# Fitting a minibinder to an isochorismatase-like protein

A histidine stands out on one helix of the target, an isochorismatase-like domain-containing protein from Nocardioidaceae, offering both a flat ring and hydrogen-bonding atoms. Beside it runs a partly hydrophobic strand, with acidic loops beyond. All structures and outcomes here are computed, and experiments might disagree.

Target sequence: MTYAVQALLIVDMQVDYFNDSELERCRDDLVAACNTLAARASAAGALVIEVRTEHTRDRSTWALNMRDDDSGMVIEGTTGAEPVAGLHTDEAITVIKTRDSAFFRTELEDLLAAHGIETIALTGVSTESCIATTAADPYARDLRVVLVDEAVASVDPGLNRRTQEQLEKQYRQPTVRLDDVTFTAPGEQLTA

Starting binder sequence: MRRRRRRRRIKRLRKNIRLTLRFLAARARAGIFVFTDDKVKRKAKKVLEKMSDEEVDEAAEEFVRELVKKGEIKLSIRALFKFIAR

Here is the predicted structure of the unmutated complex.
Amino acid sequence: MTYAVQALLIVDMQVDYFNDSELERCRDDLVAACNTLAARASAAGALVIEVRTEHTRDRSTWALNMRDDDSGMVIEGTTGAEPVAGLHTDEAITVIKTRDSAFFRTELEDLLAAHGIETIALTGVSTESCIATTAADPYARDLRVVLVDEAVASVDPGLNRRTQEQLEKQYRQPTVRLDDVTFTAPGEQLTA
Amino acid sequence: MRRRRRRRRIKRLRKNIRLTLRFLAARARAGIFVFTDDKVKRKAKKVLEKMSDEEVDEAAEEFVRELVKKGEIKLSIRALFKFIAR
């Protein structure tokens, strides 16, 4: 079965999320999967969006867990906030976020609407947090979401699977195989 | 305001605006430009569909300069459409 989508989101593929983490073991495979999908999207004229979390050093953007722990990560301007080596982002629109959902107080919603996007593919880390919230958030807007199995990851494989199952069960957001994903430009809906 | 942070954000803004306009123009030329029931977007579509890629890049740079002059470093899609439709 093939799944046609109109945009690719690559979420939080950043150095700080992989260093000193079990995610390092899958980093290269995740990068390869994301790059394969990005090349497909570009070849089809579909939109590629790279979403990065960046926090300020002055703590004005820090979420509660960072403030409670007095521990920042993905600080703007540091190596830790940069995309992991080998990720192809030159042809991706970059959206900066400060919370788990890529839609929270970002230009993402308006960007997708401007391009007439109704179905997106989500990739990146981590399945149970930024991916899950970024999938669930647009559900209220009738946006369709698929996750790409080879291109999402968690430090906890059991939580990864349980999260994927919940998204499919509750929101009809399936996790699909990389080889089953195709990209199309969004069609114009004209009503006279 | 830190000068290095501002330069990085402007560089990102420039890339995003260029890519956004390139995609919108390509879609306008192909006749697949959605949300045509909005006057501003309809006018923007008519403008974009006639632009070459070079003209698109020039418009993108002009818009970046206007945003920087006003002290704005965030992309507003609505503002972009108004700029194109002026």
């Amino acid at each position: 079965m093939t799944y046609a989508v109109q945009a690719l989101l690559i979420v939080d593929m950043q150095v700080d999320y992989f260093n000193d983490s079990e995610l390092e073991r899958c980093r290269d495979d995740l990068v390869a999967a994301c790059n394969t999908l990005a090349a497909r999207a570009s070849a089809a004229g579909a939109l590629v969006i790279e979403v990065r979390t960046e926090h300020t050093r002055d703590r004005s953007t820090w979420a509660l867990n960072m403030r409670d722990d007095d521990s920042g990560m993905v600080i703007e301007g540091t190596t830790g906030a940069e995309p992991v080596a080998g990720l192809h982002t030159d042809e991706a629109i970059t959206v900066i976020k400060t919370r788990d959902s890529a839609f929270f107080r970002t230009e993402l919603e308006d960007l997708l609407a401007a391009h007439g996007i109704e179905t997106i593919a989500l990739t990146g880390v981590s399945t149970e947090s930024c991916i899950a919230t970024t999938a669930a958030d647009p559900y209220a807007r009738d946006l369709r979401v698929v996750l790409v199995d080879e291109a999402v990851a968690s430090v906890d494989p059991g939580l990864n699977r349980r999260t994927q199952e919940q998204l499919e069960k509750q929101y009809r957001q399936p996790t699909v195989r990389l080889d089953d994903v195709t990209f199309t430009a969004p069609g114009e809906q004209l009503t006279a | 305001m830190r000068r290095r942070r501002r330069r990085r954000r402007i560089k990102r803004l420039r890339k995003n605006i260029r890519l956004t306009l390139r995609f919108l123009a390509a879609r306008a030329r192909a006749g697949i430009f959605v949300f045509t029931d909005d006057k501003v977007k309809r006018k923007a579509k008519k403008v974009l569909e006639k632009m070459s890629d070079e003209e698109v890049d020039e418009a993108a740079e002009e818009f970046v300069r206007e945003l920087v002059k006003k002290g704005e470093i965030k992309l507003s899609i609505r503002a972009l459409f108004k700029f194109i439709a002026r």

The 86-residue binder lays helix 1 across this site. Its early arginines face target E54 and E76, its middle follows the target strand around I93, and its later turns meet the histidine, H115. Binder helix 4 rests against target L111 and A114. Each variant carries replacements in the template, the best binder so far.

## 1. L19→M and F33→W

What happens with methionine in helix 1 and tryptophan in a loop?

Result: The modelled interaction gets much weaker. Binder L19 lies against target E91, A92 and I93, whereas methionine misses A92. Neither residue at position 33 has a lasting target contact. Branched leucine may fit the strand better, though the tryptophan could also matter.

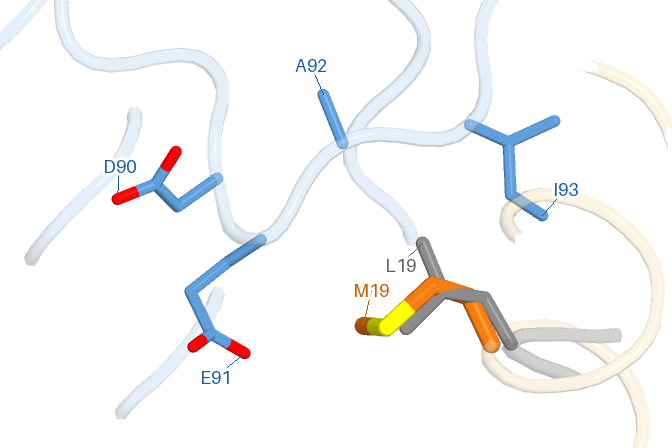
L19→M beside target E91, A92 and I93, with the old side chain gray, the new one orange and target residues blue. Throughout, dashed lines are the polar contacts of just the one model drawn; a bond that most other predictions lack is treated as absent in the text.

## 2. R8→V, L19→A, L75→F and F81→Y

How do two smaller helix 1 residues fare alongside new aromatics in a loop and helix 4?

Result: They are expected to hurt greatly. V8 loses the salt bridge to target E76, A19 only grazes the strand, and Y81 leaves target A114. F75 finds no steady partner, and the binder shifts. The shortened side chains probably lack the necessary reach.

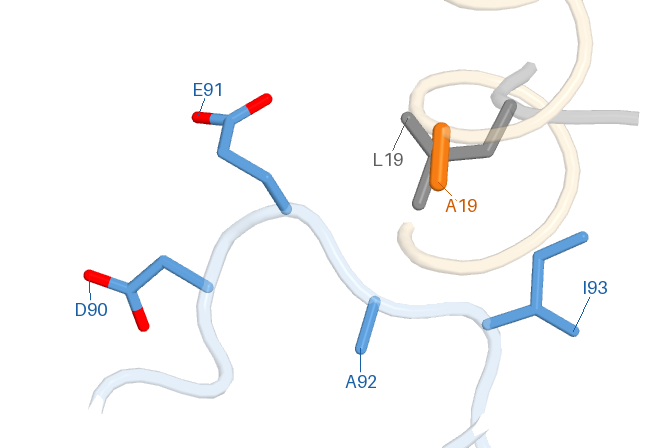
L19→A beside target E91, A92 and I93.

## 3. T20→K and I32→F

What does enlarging one helix 1 residue and one loop residue do?

Result: This variant is inferior by the score. K20 presses against target I93, L111 and H115, which threonine only skims, and hydrogen-bonds to H115. F32 remains marginal near target P186. These added contacts do not explain the decline, although partly burying a charge may be costly.

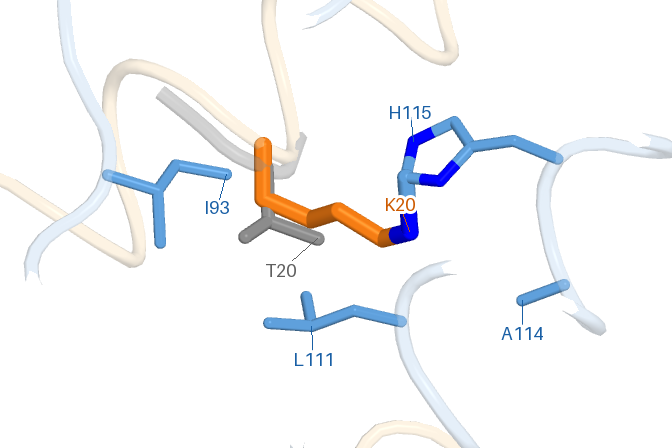
T20→K among target I93, L111 and H115.

## 4. R8→A, K15→H, N16→R and T36→K

What follows from changing three polar helix 1 residues and a loop threonine?

Result: The set is predicted to be very harmful. The binder adopts another pose, losing the R8 salt bridge to target E76 and the hydrogen bonds from K15 and N16 to the target backbone at T89, A92 and T94. R16 instead reaches target A46 and H115, while position 36 stays unengaged. The lost bonds plausibly align the helix.

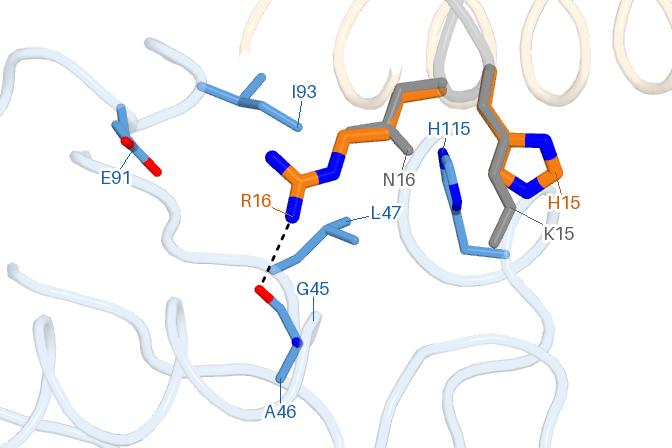
N16→R and K15→H near target A46, I93 and H115, with the old binder laid onto the new pose.

## 5. F23→H and I77→M

How does the binder respond to histidine in helix 1 and methionine in helix 4?

Result: The modelled interaction gets stronger, and this becomes the template. H23 keeps phenylalanine's contact with target L47 but gives up H115. M77 retains target D110 and L111 and adds A114, while binder F35 gains target G116. Flexible methionine may follow the target helix better, but either replacement could be responsible.

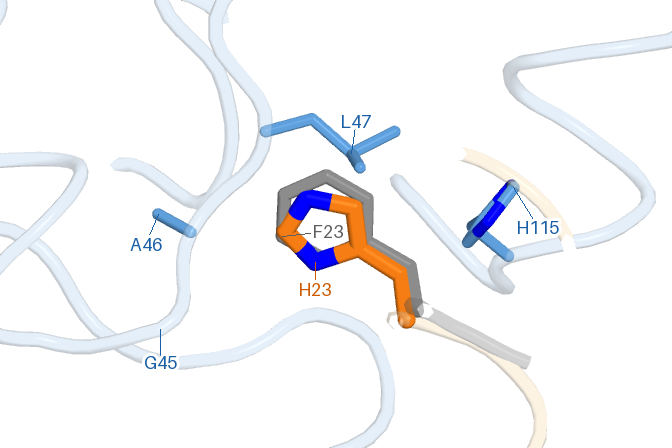
F23→H beside target L47 and H115.

## 6. N16→R and L24→S

What if one helix 1 side chain grows and another shrinks?

Result: A large loss of binding is predicted. The pose changes, with R16 bonding to the backbone of target A46 where N16 bonds to that of T94. S24 loses leucine's contact with target H115. Both variants with R16 rearrange, suggesting that arginine cannot stand in for the short amide against the strand.

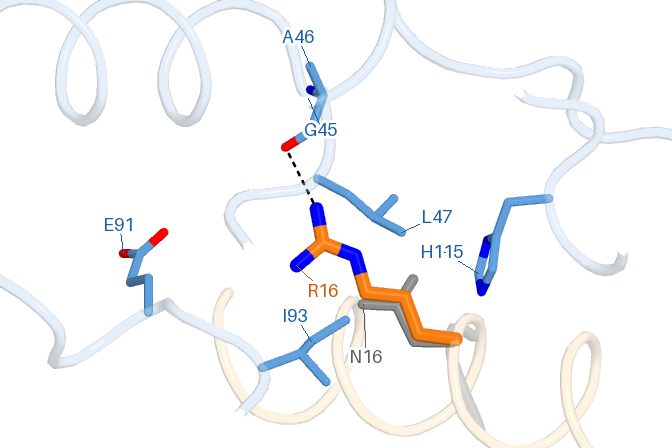
N16→R near target A46, L47 and H115, with the old binder laid onto the new pose.

## 7. R12→Y, L24→M and R27→L

What is the effect of exchanging two arginines and a leucine along helix 1?

Result: The variant is far inferior by the score. In the template, R12 pairs with target E54, L24 touches target H115, and R27 hydrogen-bonds to the nearby target backbone. The variant cannot be placed reliably, so its contacts offer no explanation.

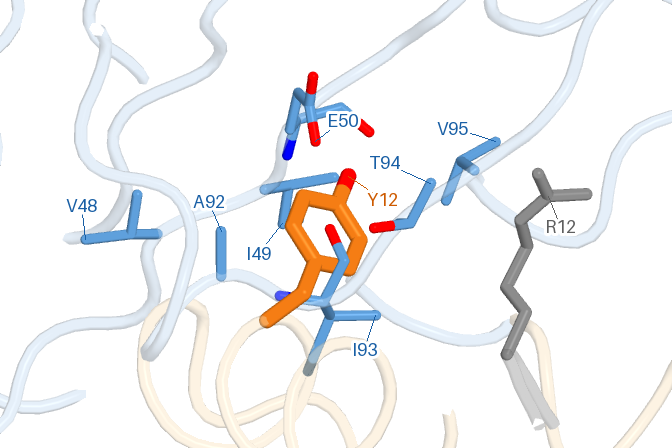
R12→Y near target E50, I93 and T94, with the variant laid onto the earlier pose.

## 8. R12→Q and L19→I

How do glutamine and isoleucine perform where helix 1 faces the strand?

Result: They are predicted to be harmless but no better, so the template stays. Q12 keeps target I96 while losing both the salt bridge to E54 and an unfavorable approach to R52, effects that may cancel. I19 preserves leucine's contacts with target E91, A92 and I93, consistent with a preference for a branched hydrophobe.

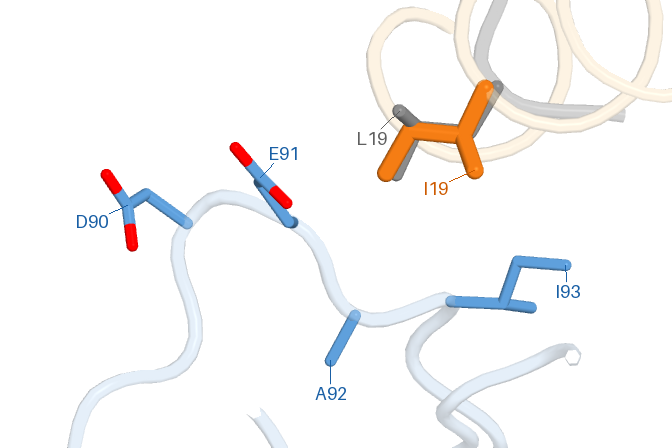
L19→I beside target E91, A92 and I93.

## 9. T20→Y and L24→F

What do aromatic rings on neighboring turns of helix 1 bring?

Result: The pair is expected to hurt. Y20 settles against target I93, L111 and H115, but F24 makes less contact with H115 than leucine does, and binder F35 leaves target G116. As with lysine, extra contact at position 20 accompanies a poorer prediction, perhaps through crowding.

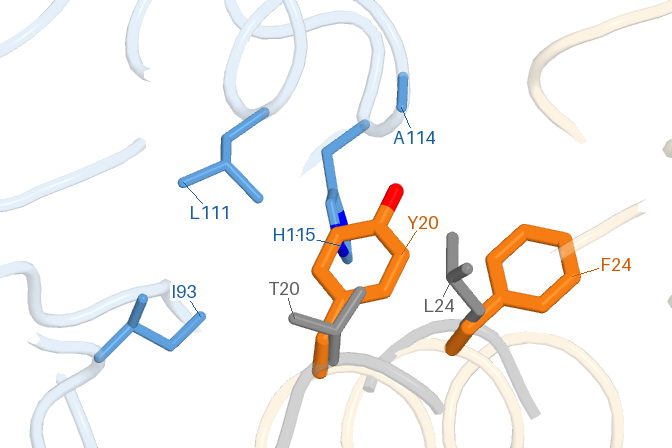
T20→Y and L24→F near target I93, L111 and H115.

## 10. R8→P, R27→M, V34→I and K74→E

What happens when three positive residues and a valine change across helix 1 and the loops?

Result: The modelled interaction weakens sharply. No dependable pose emerges. The replacements remove side chains that bond to target E76 and to the target backbone around H115 and at R105. Proline may also distort helix 1, but the causes cannot be separated.

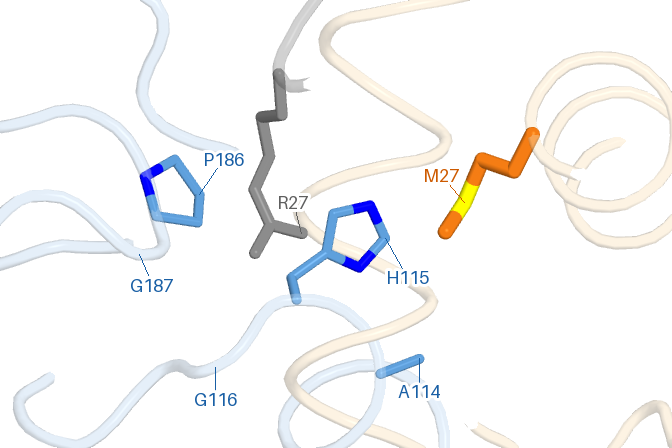
R27→M near target A114, H115 and P186, with the variant laid onto the earlier pose.

## 11. R9→M, K15→F and L24→K

How does redistributing charged and hydrophobic residues along helix 1 turn out?

Result: It is predicted to be very harmful. The binder's placement becomes uncertain. Methionine cannot reproduce the R9 salt bridge to target E76, nor phenylalanine the K15 hydrogen bonds to target T89 and A92. Position 24, which faces target H115 in the template, also acquires a charge.

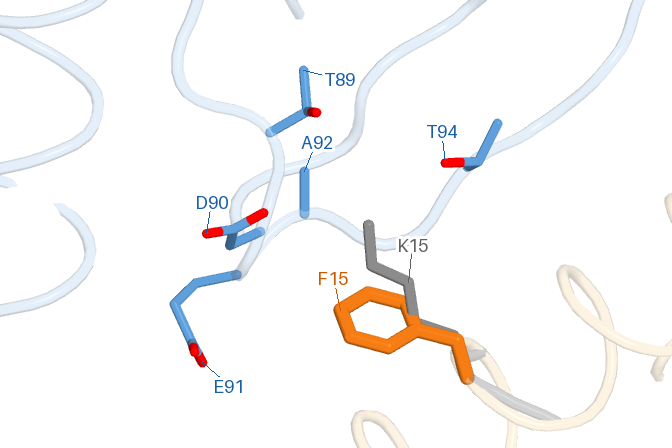
K15→F near target T89 and A92, with the variant laid onto the earlier pose.

## 12. L19→R, R27→M and K74→P

What comes of moving an arginine along helix 1 and adding a loop proline?

Result: By the score, this is far inferior. The binder docks differently: R19 bonds to the backbone of target G45, M27 meets target A113, A114 and L190, and P74 loses lysine's bond to target R105. A charged residue may suit leucine's place on the strand poorly.

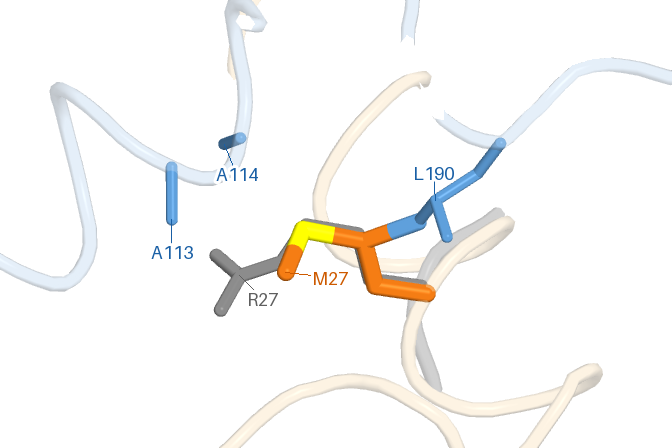
R27→M near target A113, A114 and L190, with the old binder laid onto the new pose.

## 13. R8→F, K74→R and L75→H

How does a helix 1 phenylalanine combine with two adjacent loop replacements?

Result: The modelled interaction gets weaker. None of the new side chains holds a target contact. The salt bridge to target E76 and the backbone hydrogen bond to target R105 both disappear, which may account for the decline.

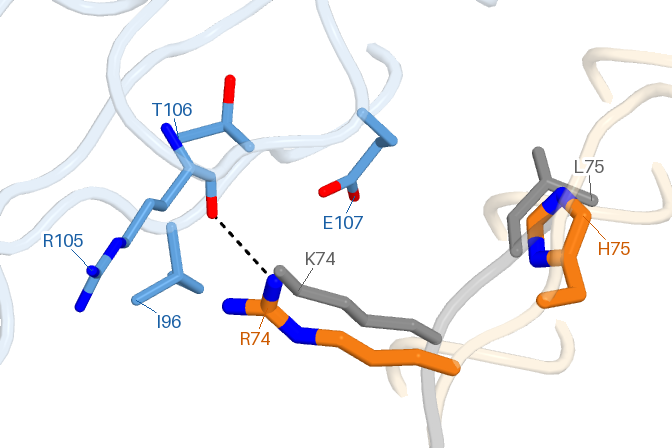
K74→R and L75→H near target R105 and E107.

## 14. R5→E, T20→S, F35→P and L67→R

What do a charge reversal and a serine in helix 1 do alongside a loop proline and a helix 3 arginine?

Result: Together they are expected to help, and all four enter the template. S20 and binder R27 gain hydrogen bonds to target H115, and binder L75 closes on target E107. Serine may simply fit this spot better. However, E5 sits near the like-charged target E76, P35 loses target A113 and G116, and R67 has no steady contact, so individual replacements need not all be beneficial.

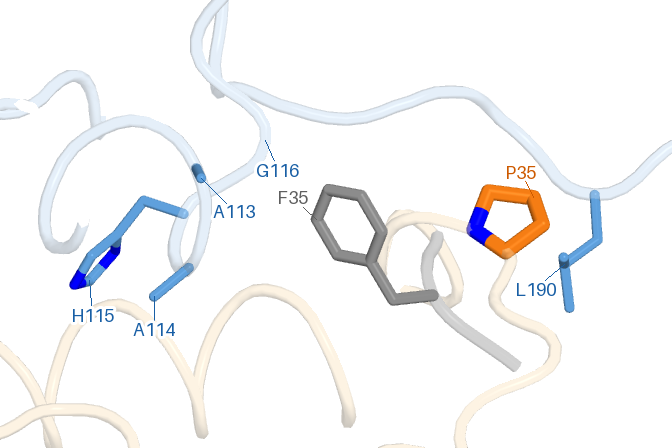
F35→P near target A113 and G116.

## 15. G31→V and L75→Y

What if two loop residues become bulkier?

Result: Predicted binding falls steeply. Y75 keeps target E107 and adds L111, but V31 loses glycine's faint contact around target E188, and binder S20 and R27 both lose their hydrogen bonds to target H115. Glycine may permit a loop shape that valine resists.

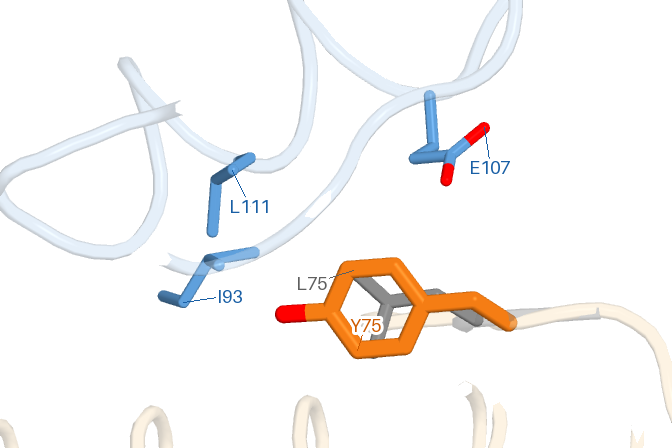
L75→Y beside target E107 and L111.

## 16. E5→D, R27→M and V34→P

How do a shorter acid and a methionine in helix 1 fare with another loop proline?

Result: This variant is superior by the score and becomes the template. D5 forms a salt bridge with target R57, though it stays near E76. M27 gives up arginine's hydrogen bonds and lies against target H115 and P186. P34 adds contact with target H115, and binder H23 now hydrogen-bonds to it. M27 also appears in variants 10 and 12, so its effect may depend on context or be outweighed by accompanying replacements.

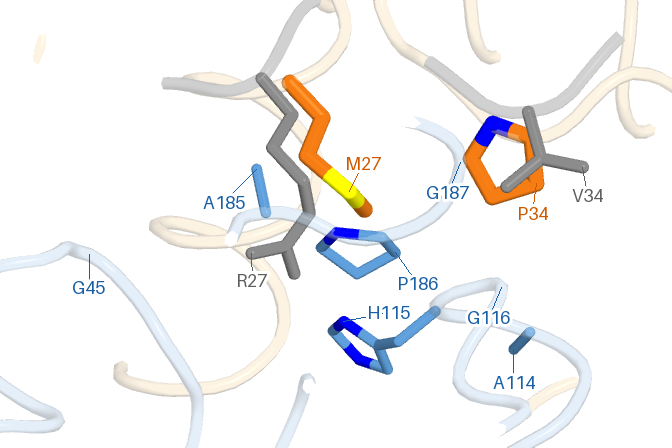
R27→M and V34→P around target H115, G116 and P186.

## 17. N16→S and R18→Q

What do two smaller polar residues do in the middle of helix 1?

Result: They are expected to hurt severely. No trustworthy pose is found. In the template, R18 merely brushes target D90 and E91, whereas N16 sits against target I93 and bonds to the T94 backbone. Losing asparagine is therefore the likelier cause.

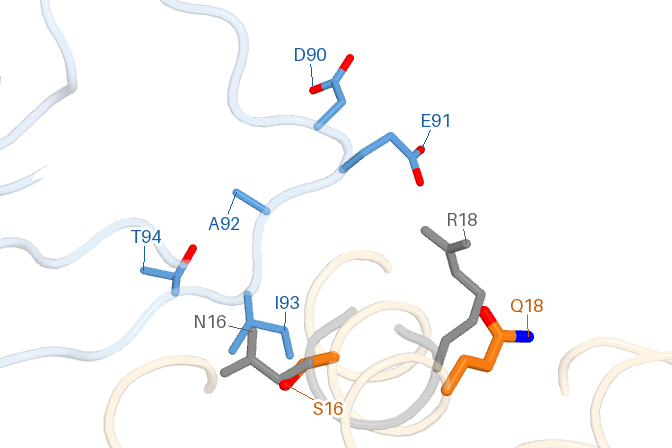
N16→S and R18→Q near target E91, I93 and T94, with the variant laid onto the earlier pose.

## What this target wants from a binder

Variant 16 is the best overall, far superior to the start by the score and with a confidently predicted interface. It carries R5→D, T20→S, F23→H, R27→M, V34→P, F35→P, L67→R and I77→M.

Final binder sequence: MRRRDRRRRIKRLRKNIRLSLRHLAAMARAGIFPPTDDKVKRKAKKVLEKMSDEEVDEAAEEFVRERVKKGEIKLSMRALFKFIAR

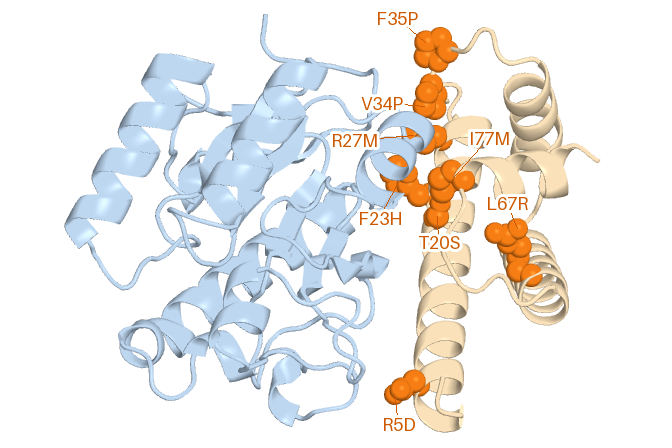
The final complex, with the target pale blue, the binder pale orange and side chains that differ from the start as orange spheres.

Because replacements come in groups, preferences at single positions are inferences. Along the target strand, the predictions favor binder K15 and N16 for backbone hydrogen bonds, and leucine or isoleucine at 19. They favor arginines at 8 and 9 facing target E76, and accept aspartate at 5 near target R57 and glutamine in place of R12.

Around target H115, they favor a small hydrogen-bonding serine at binder position 20, histidine at 23, and nonpolar contact from L24, M27 and P34. Binder M77 and F81 cover the adjoining target helix at L111 and A114.

The predictions argue against replacing binder R8, K15, N16 or L24, putting a bulky residue at 20 or a ring at 75, and exchanging G31 for valine. They favor keeping the backbone hydrogen bonds and a close fit around target H115 over adding bulk for extra contact.